User: The target is the transcription antitermination protein NusB from Marinobacter nauticus: MSEAGDTSPQPGKTGQPKAGDRRRARALAMQGLYQRHFSKTPISDIEAEFMVDNDMSKVDIMYFRDLLRGVHREQAELDKLLEPFLDRPLKEVDPVELAIVRLGAYELKHRIDVPYKVVINEGIEMAKRFGGTEGHKFVNSILDKLSRRLRLAETRPR
The starting design is an 87-residue minibinder: GKIYTEKELRQILKDAIKEIEKFAKKAAKIIKAGGDLDKLYNVWSDAFNFLGKLAAENKVAPENEILFRQLFHELLVDLIEEKAKEM

In silico complex, binder last:
């Protein structure tokens, strides 16, 4: 029996996470990181607000939490990985694009259960929806270069 | 949970090779058919869910699961490439 004899899957939990549920989780995590960038609101408060203010029934909640908390916790290390590939100081990167590449870097490093091409494509799509006109090209360039460092098993010449 | 050596973790994967090859074959077919990313994600996700079940069955300790996942990832990619060449 699972937690209390409940045989039904709980919302946001799944035996087979769907691409759409994780796509929504990424978008919410990116938005939470963006809010953190400006407001300095504690990450736990941002998480709680998002859980209340959004319809979470079609969101992979555990993935949202992992991304939001993980990117925040590891921000300094992720920034070190990104900095060699930036064409400008990190402070001058658009905050939406910065949130997207930090999130993509986290997934490349820690979520090998997601193919690297999916991580890159999802980052590009978020940049198209939430970022500036050329942001998706920036995101693509950064994450592609980083994948060659972090996903050798998938990216090495064969 | 139990702490296994790298060699023992590789043996657990080898004992499950027929199931892992099924995921690799599915991924290879998707790649050969144009690489639909949603379909590839679904197969990849199913493969790692299988690994989670395998880890639970063998009571793999949490600190061991990081290495187990890395070994599985390498094996899965190698098998995908092998199956793609057979097509």
Where do they meet?

Model: All structures and effects on binding here are model predictions, with no experiment behind them. The binder's second helix lies against the target's A19, R22 and R23 and the stretch from I112 to E122. Its third helix reaches the target's I112, D113, E154, R156 and R158. Each step is compared with the template, meaning the best design so far.

User: If W44F goes into the binder, is the complex more or less stable?

Model: About equally stable, by prediction, so the template stays. In helix 2, W44 hydrogen-bonds to the backbone of the target's I112 and touches D113, V114, P115 and E154. Phenylalanine keeps only D113 and P115, while the binder's Y41 picks up the target's K18. The smaller ring seems to suffice.

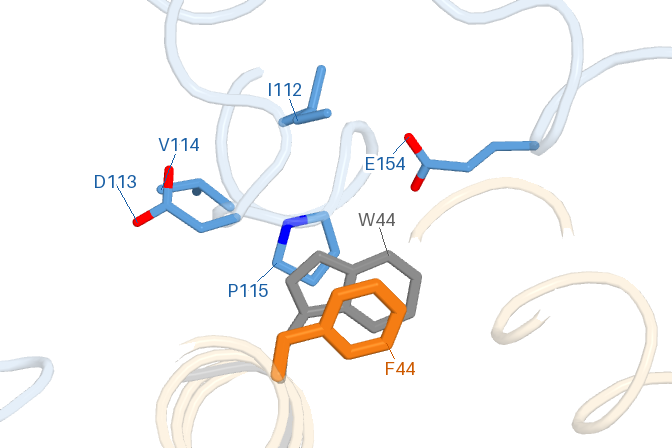
W44F beside the target's I112, D113, V114, P115 and E154, with the old side chain gray, the new one orange and target residues blue. Only one of the repeated predictions is pictured each time, with dashes for its possible hydrogen bonds; the description keeps to bonds found in a majority of the models.

User: Tell me whether L40H leaves binding better or worse.

Model: Far worse, the model predicts. L40, in helix 2, rests against the target's P115, and with histidine the binder cannot be placed reliably. A polar ring is probably a poor substitute in this nonpolar contact.

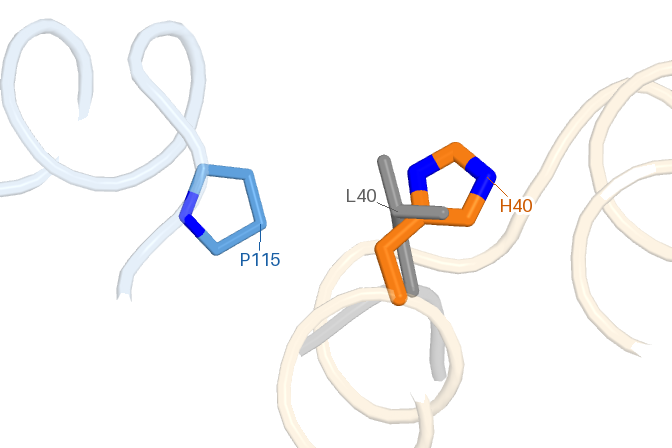
L40H near the target's P115.

User: Does the R69Y variant bind less or more avidly than the template?

Model: Less avidly, as computed. R69, in helix 3, forms a salt bridge with the target's D113, whereas tyrosine touches the target's P9. This step alone cannot say whether the cost comes from losing the bridge or accommodating a bulky ring.

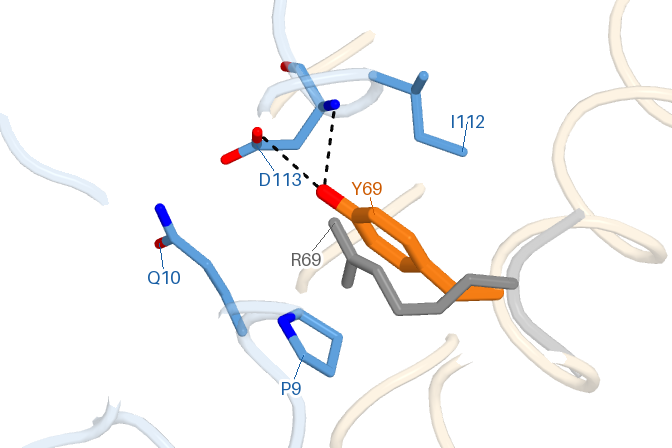
R69Y with the target's P9, Q10, I112 and D113.

User: Is the variant with S45D and E81T worth pursuing for binding?

Model: No, it is predicted to bind worse. S45, in helix 2, grazes the target's P17 and D113, and aspartate makes no lasting contact. In helix 3, T81 trades a salt bridge with the target's R158 for a hydrogen bond, and the binder's V77 gains the target's A153. An acid near D113 may be unwelcome, but the two replacements' effects cannot be separated.

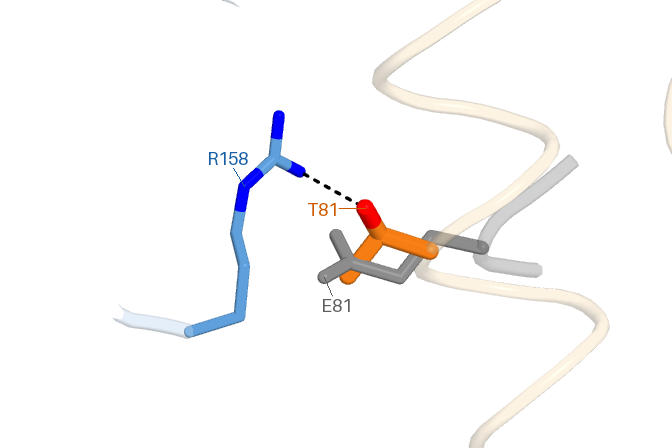
E81T beside the target's R158.

User: Does F48P weaken binding?

Model: Yes, severely, in the prediction. F48 lies against the target's I112 and D113, and the proline variant has no dependable bound arrangement. It probably misses the broad aromatic face, and proline may also distort helix 2.

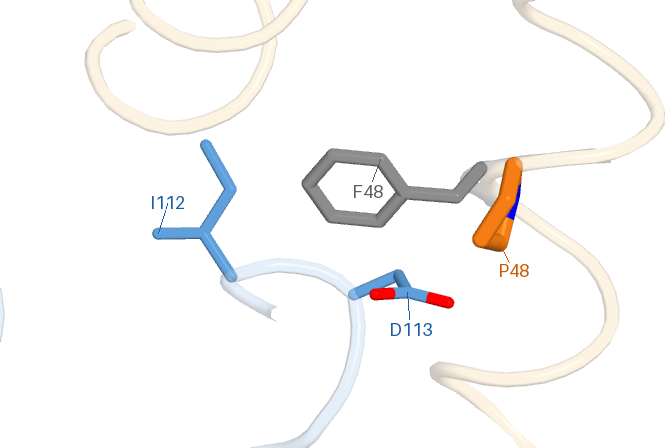
F48P, overlaid on the earlier design's pose, with the target's I112 and D113.

User: With E81R, is the complex more or less stable?

Model: Its predicted stability is about the same, so the template stands. E81's salt bridge with the target's R158 goes, as does the one from the binder's D78. Arginine instead hydrogen-bonds to the backbone of the target's E154 and R156, though it sits near R156's positive charge. The gains and losses may cancel.

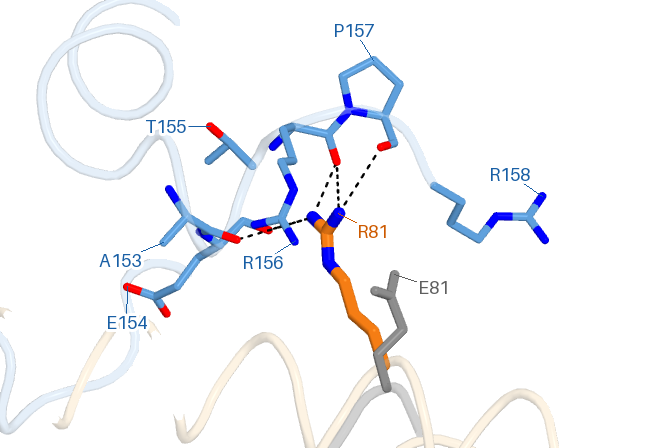
E81R alongside the target's A153 through R158.

User: Does F48I leave binding better or worse?

Model: Far worse, by prediction. The model finds no convincing placement once the ring against the target's I112 and D113 is gone. Isoleucine is hydrophobic too, so shape and reach seem to matter here.

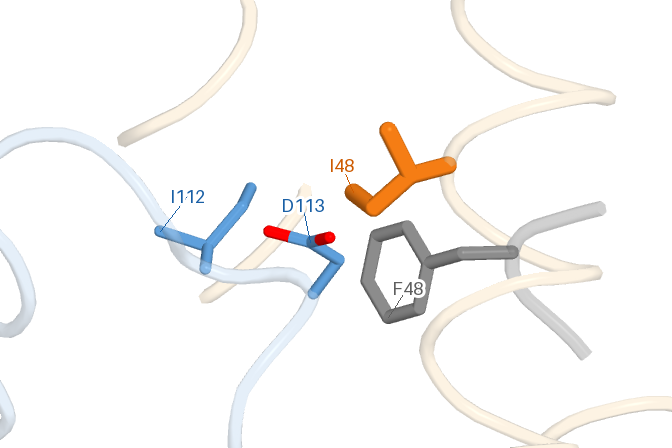
F48I near the target's I112 and D113.

User: Does the F48V variant bind less or more avidly?

Model: Much less avidly, the model suggests, and again it cannot settle on a complex. Valine is shorter still and presumably cannot cover the target's I112 and D113 as phenylalanine does.

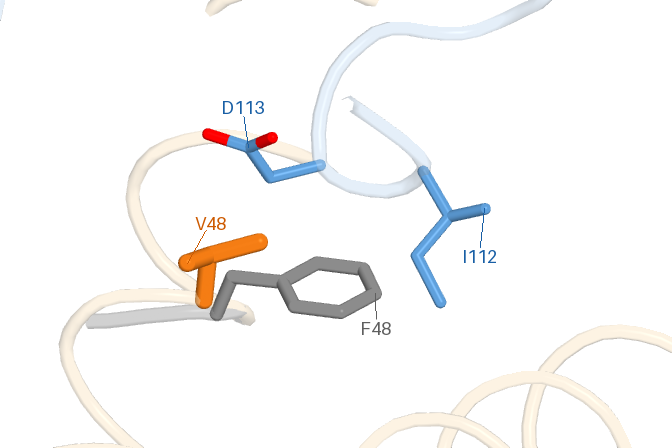
F48V, superimposed on the earlier design's pose, with the target's I112 and D113.

User: Is H73Y together with V77K worth pursuing?

Model: No, predicted binding is far worse. In helix 3, H73 touches the target's I112 and hydrogen-bonds to E154, which V77 also touches. Lysine might seem a natural partner for E154, yet the variant has no trustworthy placement. The larger side chains may crowd the site, though either could be responsible.

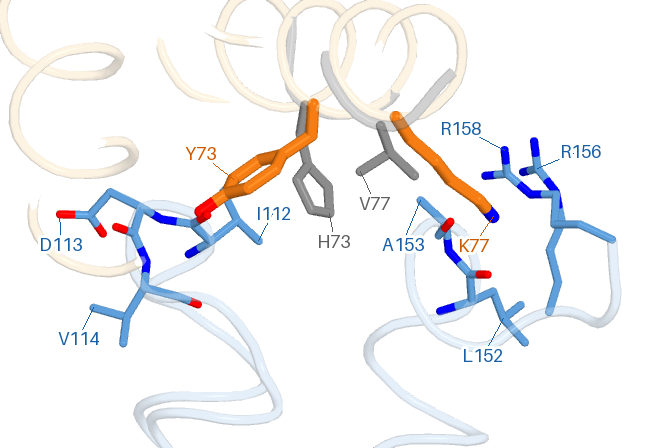
H73Y and V77K, overlaid on the earlier design's pose, with the target's I112, D113, V114, L152, A153, R156 and R158.

User: Do D38E and F48L together weaken binding?

Model: Yes, a large loss is predicted, and the bound position becomes uncertain. D38, in helix 2, forms a salt bridge with the target's R23 close to the like-charged E122, and glutamate lengthens that acid. Leucine removes the ring against I112 and D113. The earlier results at 48 make F48L the suspect, but neither replacement is tested alone.

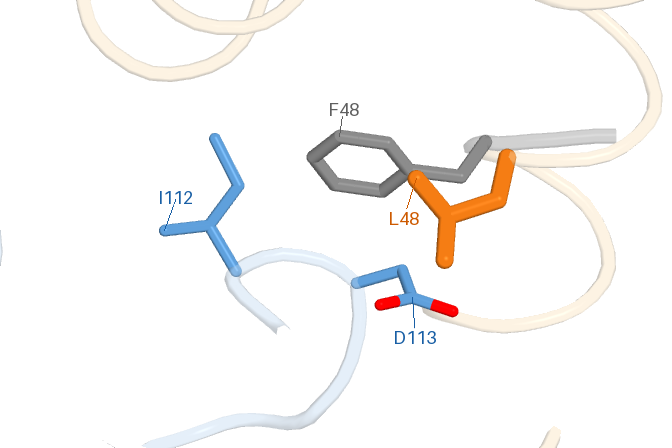
F48L, superimposed on the earlier design's pose, with the target's I112 and D113.

User: If E74I goes in, is the complex more or less stable?

Model: More stable, as computed, and this becomes the template. Either residue at this helix 3 position only brushes the target's A153, so the contacts do not explain the gain. Removing an acid in the neighborhood of the target's E154 might help.

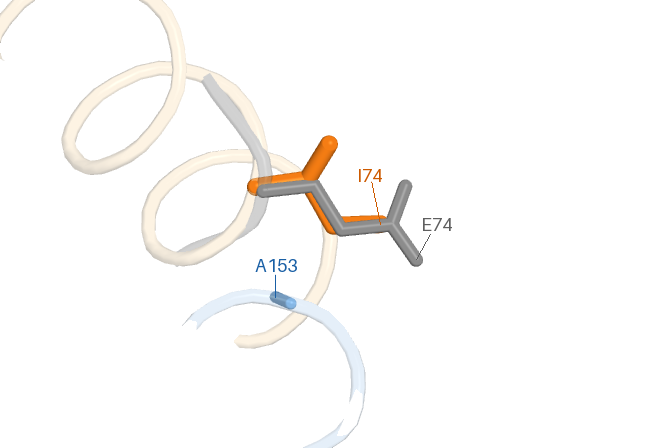
E74I beside the target's A153.

User: Tell me whether Y41E with W44F leaves binding better or worse.

Model: Better, by prediction, and both carry forward. Y41, in helix 2, touches the target's A19, R22 and V114 and hydrogen-bonds to R22. Glutamate touches A19 and V118 and forms salt bridges with both R22 and R26. The binder's N42 also gains a hydrogen bond to the target's A19 backbone, while F44 again keeps just D113 and P115. Since W44F alone is about neutral on the starting design, the new charge pairing is the likelier cause.

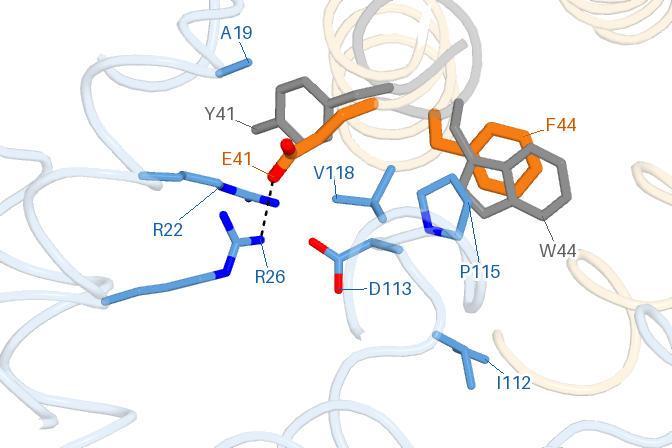
Y41E and W44F with the target's A19, R22, R26, I112, D113, P115 and V118.

User: Does the E81K variant bind less or more avidly?

Model: About equally avidly, in the model, so E81 stays. In this template it forms salt bridges with the target's R156 and R158. Lysine still touches R158 and hydrogen-bonds to the backbone of A153 and R156. As with arginine, backbone bonds seem to compensate for the reversed charge.

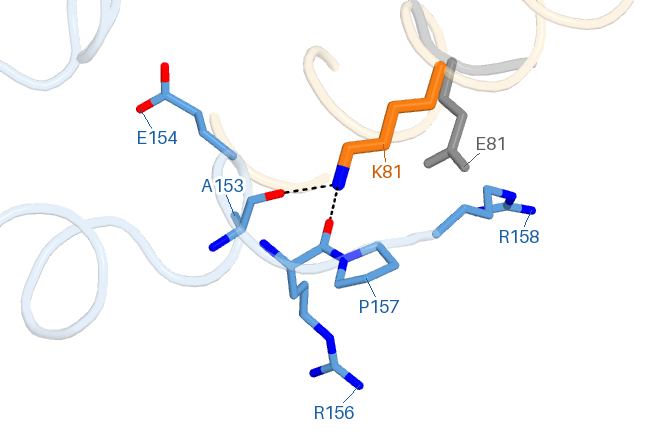
E81K with the target's A153, E154, R156, P157 and R158.

User: Is E41L worth pursuing for binding?

Model: No, it is expected to bind far worse. Leucine touches the target's V114 and V118 but gives up the salt bridges to R22 and R26. The binder's N42 loses its bond to the target's A19, although it and the binder's D46 now reach Q16. Position 41 apparently needs a polar partner for R22, which tyrosine and glutamate both supply.

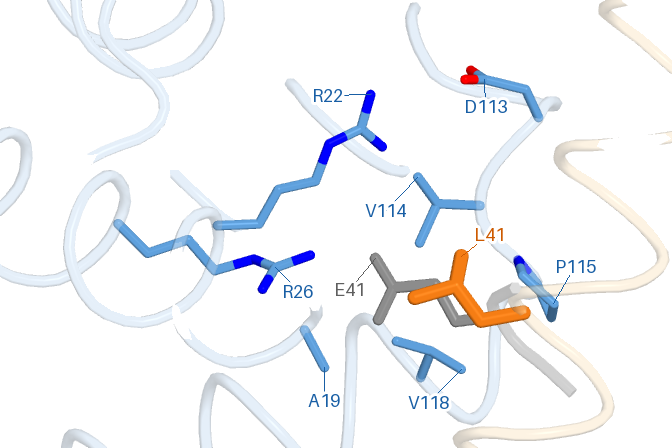
E41L among the target's A19, R22, R26, D113, V114, P115 and V118.

User: Does N42D weaken binding?

Model: No, it is predicted to strengthen it, and it joins the template. Aspartate at this helix 2 position keeps the hydrogen bond to the target's A19 backbone, shifts its contact from P17 to K18 and adds a salt bridge with R22. The binder's E41 also settles against R22. A second acid of nearly asparagine's shape plausibly suits this basic patch.

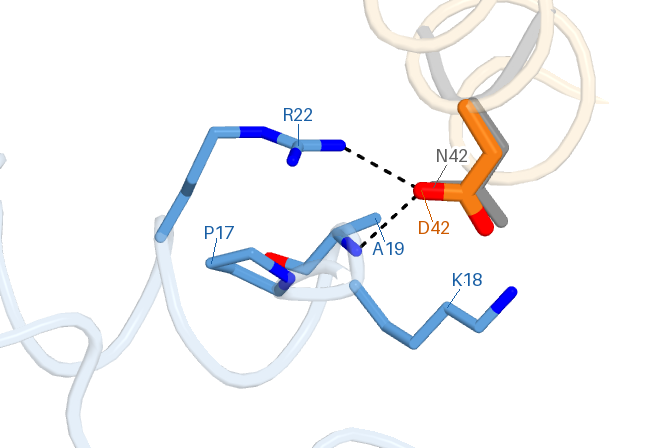
N42D with the target's P17, K18, A19 and R22.

User: With R69Q, is the complex more or less stable?

Model: About equally stable, as modelled, so R69 remains. Glutamine loses the salt bridge with the target's D113 and only skims I112. That bridge therefore looks dispensable, and tyrosine's earlier cost may owe more to its bulk or rigidity.

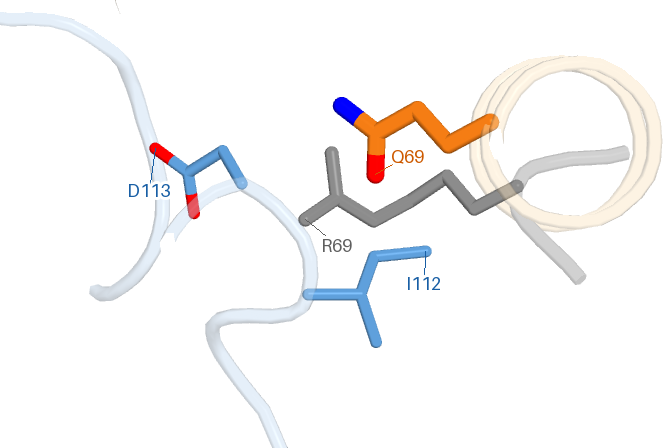
R69Q near the target's I112 and D113.

User: Does S45P leave binding better or worse?

Model: Far worse, by prediction. Serine and proline both make only slight contact with the target's R22 and D113. However, the binder's R69 loses its bridge to D113, and its E41 comes near the target's like-charged E122. Proline probably distorts helix 2, which carries much of the interface.

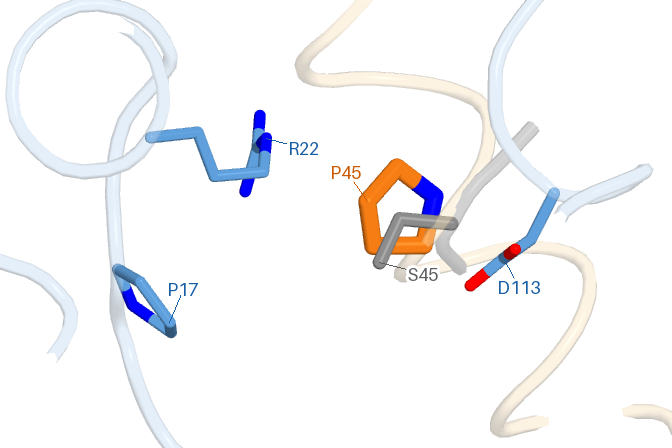
S45P with the target's P17, R22 and D113.

User: Does the variant with K29E and N49S bind less or more avidly?

Model: Predicted binding is about equal, so the template is unchanged. Position 29, in helix 1, stays out of regular contact with either charge. In helix 2, serine preserves N49's hydrogen bond to the target's Q16, so the interface changes little.

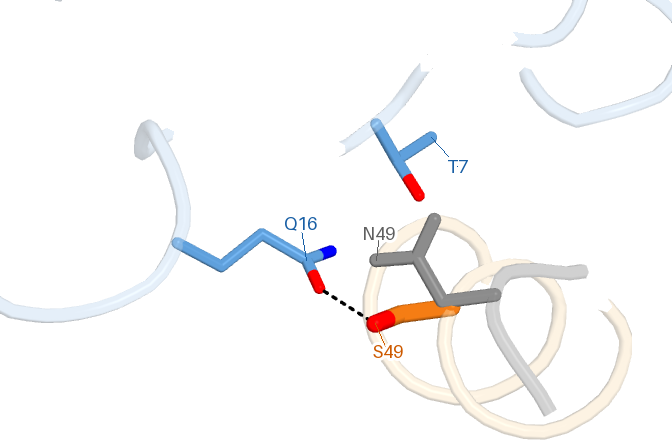
N49S with the target's T7 and Q16.

User: Which design comes out best overall?

Model: The one carrying Y41E, N42D, W44F and E74I: GKIYTEKELRQILKDAIKEIEKFAKKAAKIIKAGGDLDKLEDVFSDAFNFLGKLAAENKVAPENEILFRQLFHILLVDLIEEKAKEM
It is predicted to bind far better than the starting design, and its interface is modelled with confidence.

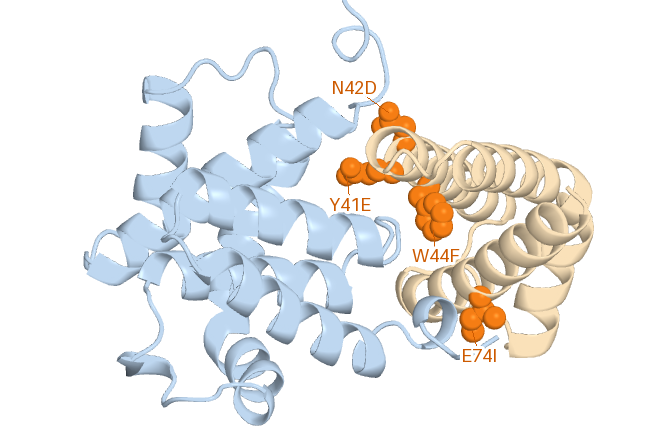
The whole final complex, with the target pale blue, the binder pale orange and side chains that differ from the start as orange spheres.

User: What does this target want from a binder?

Model: The predictions favor acids on helix 2 facing the target's arginines: E41 with R22 and R26, and D42 with R22. D38 pairs with R23, though it is never varied alone. Beside these, they favor nonpolar cover: L40 on the target's P115, either tested aromatic at 44, and phenylalanine at 48 against I112 and D113. The binder's L37, untested, rests on the target's K117, V118 and N121.

On helix 3, they favor keeping H73 and V77 against the target's E154, and isoleucine over glutamate at 74. Position 69 accepts arginine or glutamine, and 81 accepts long side chains of either charge. They disfavor proline in helix 2, histidine at 40, leucine at 41, smaller aliphatic residues at 48 and tyrosine at 69, as well as the pairs S45D with E81T and H73Y with V77K.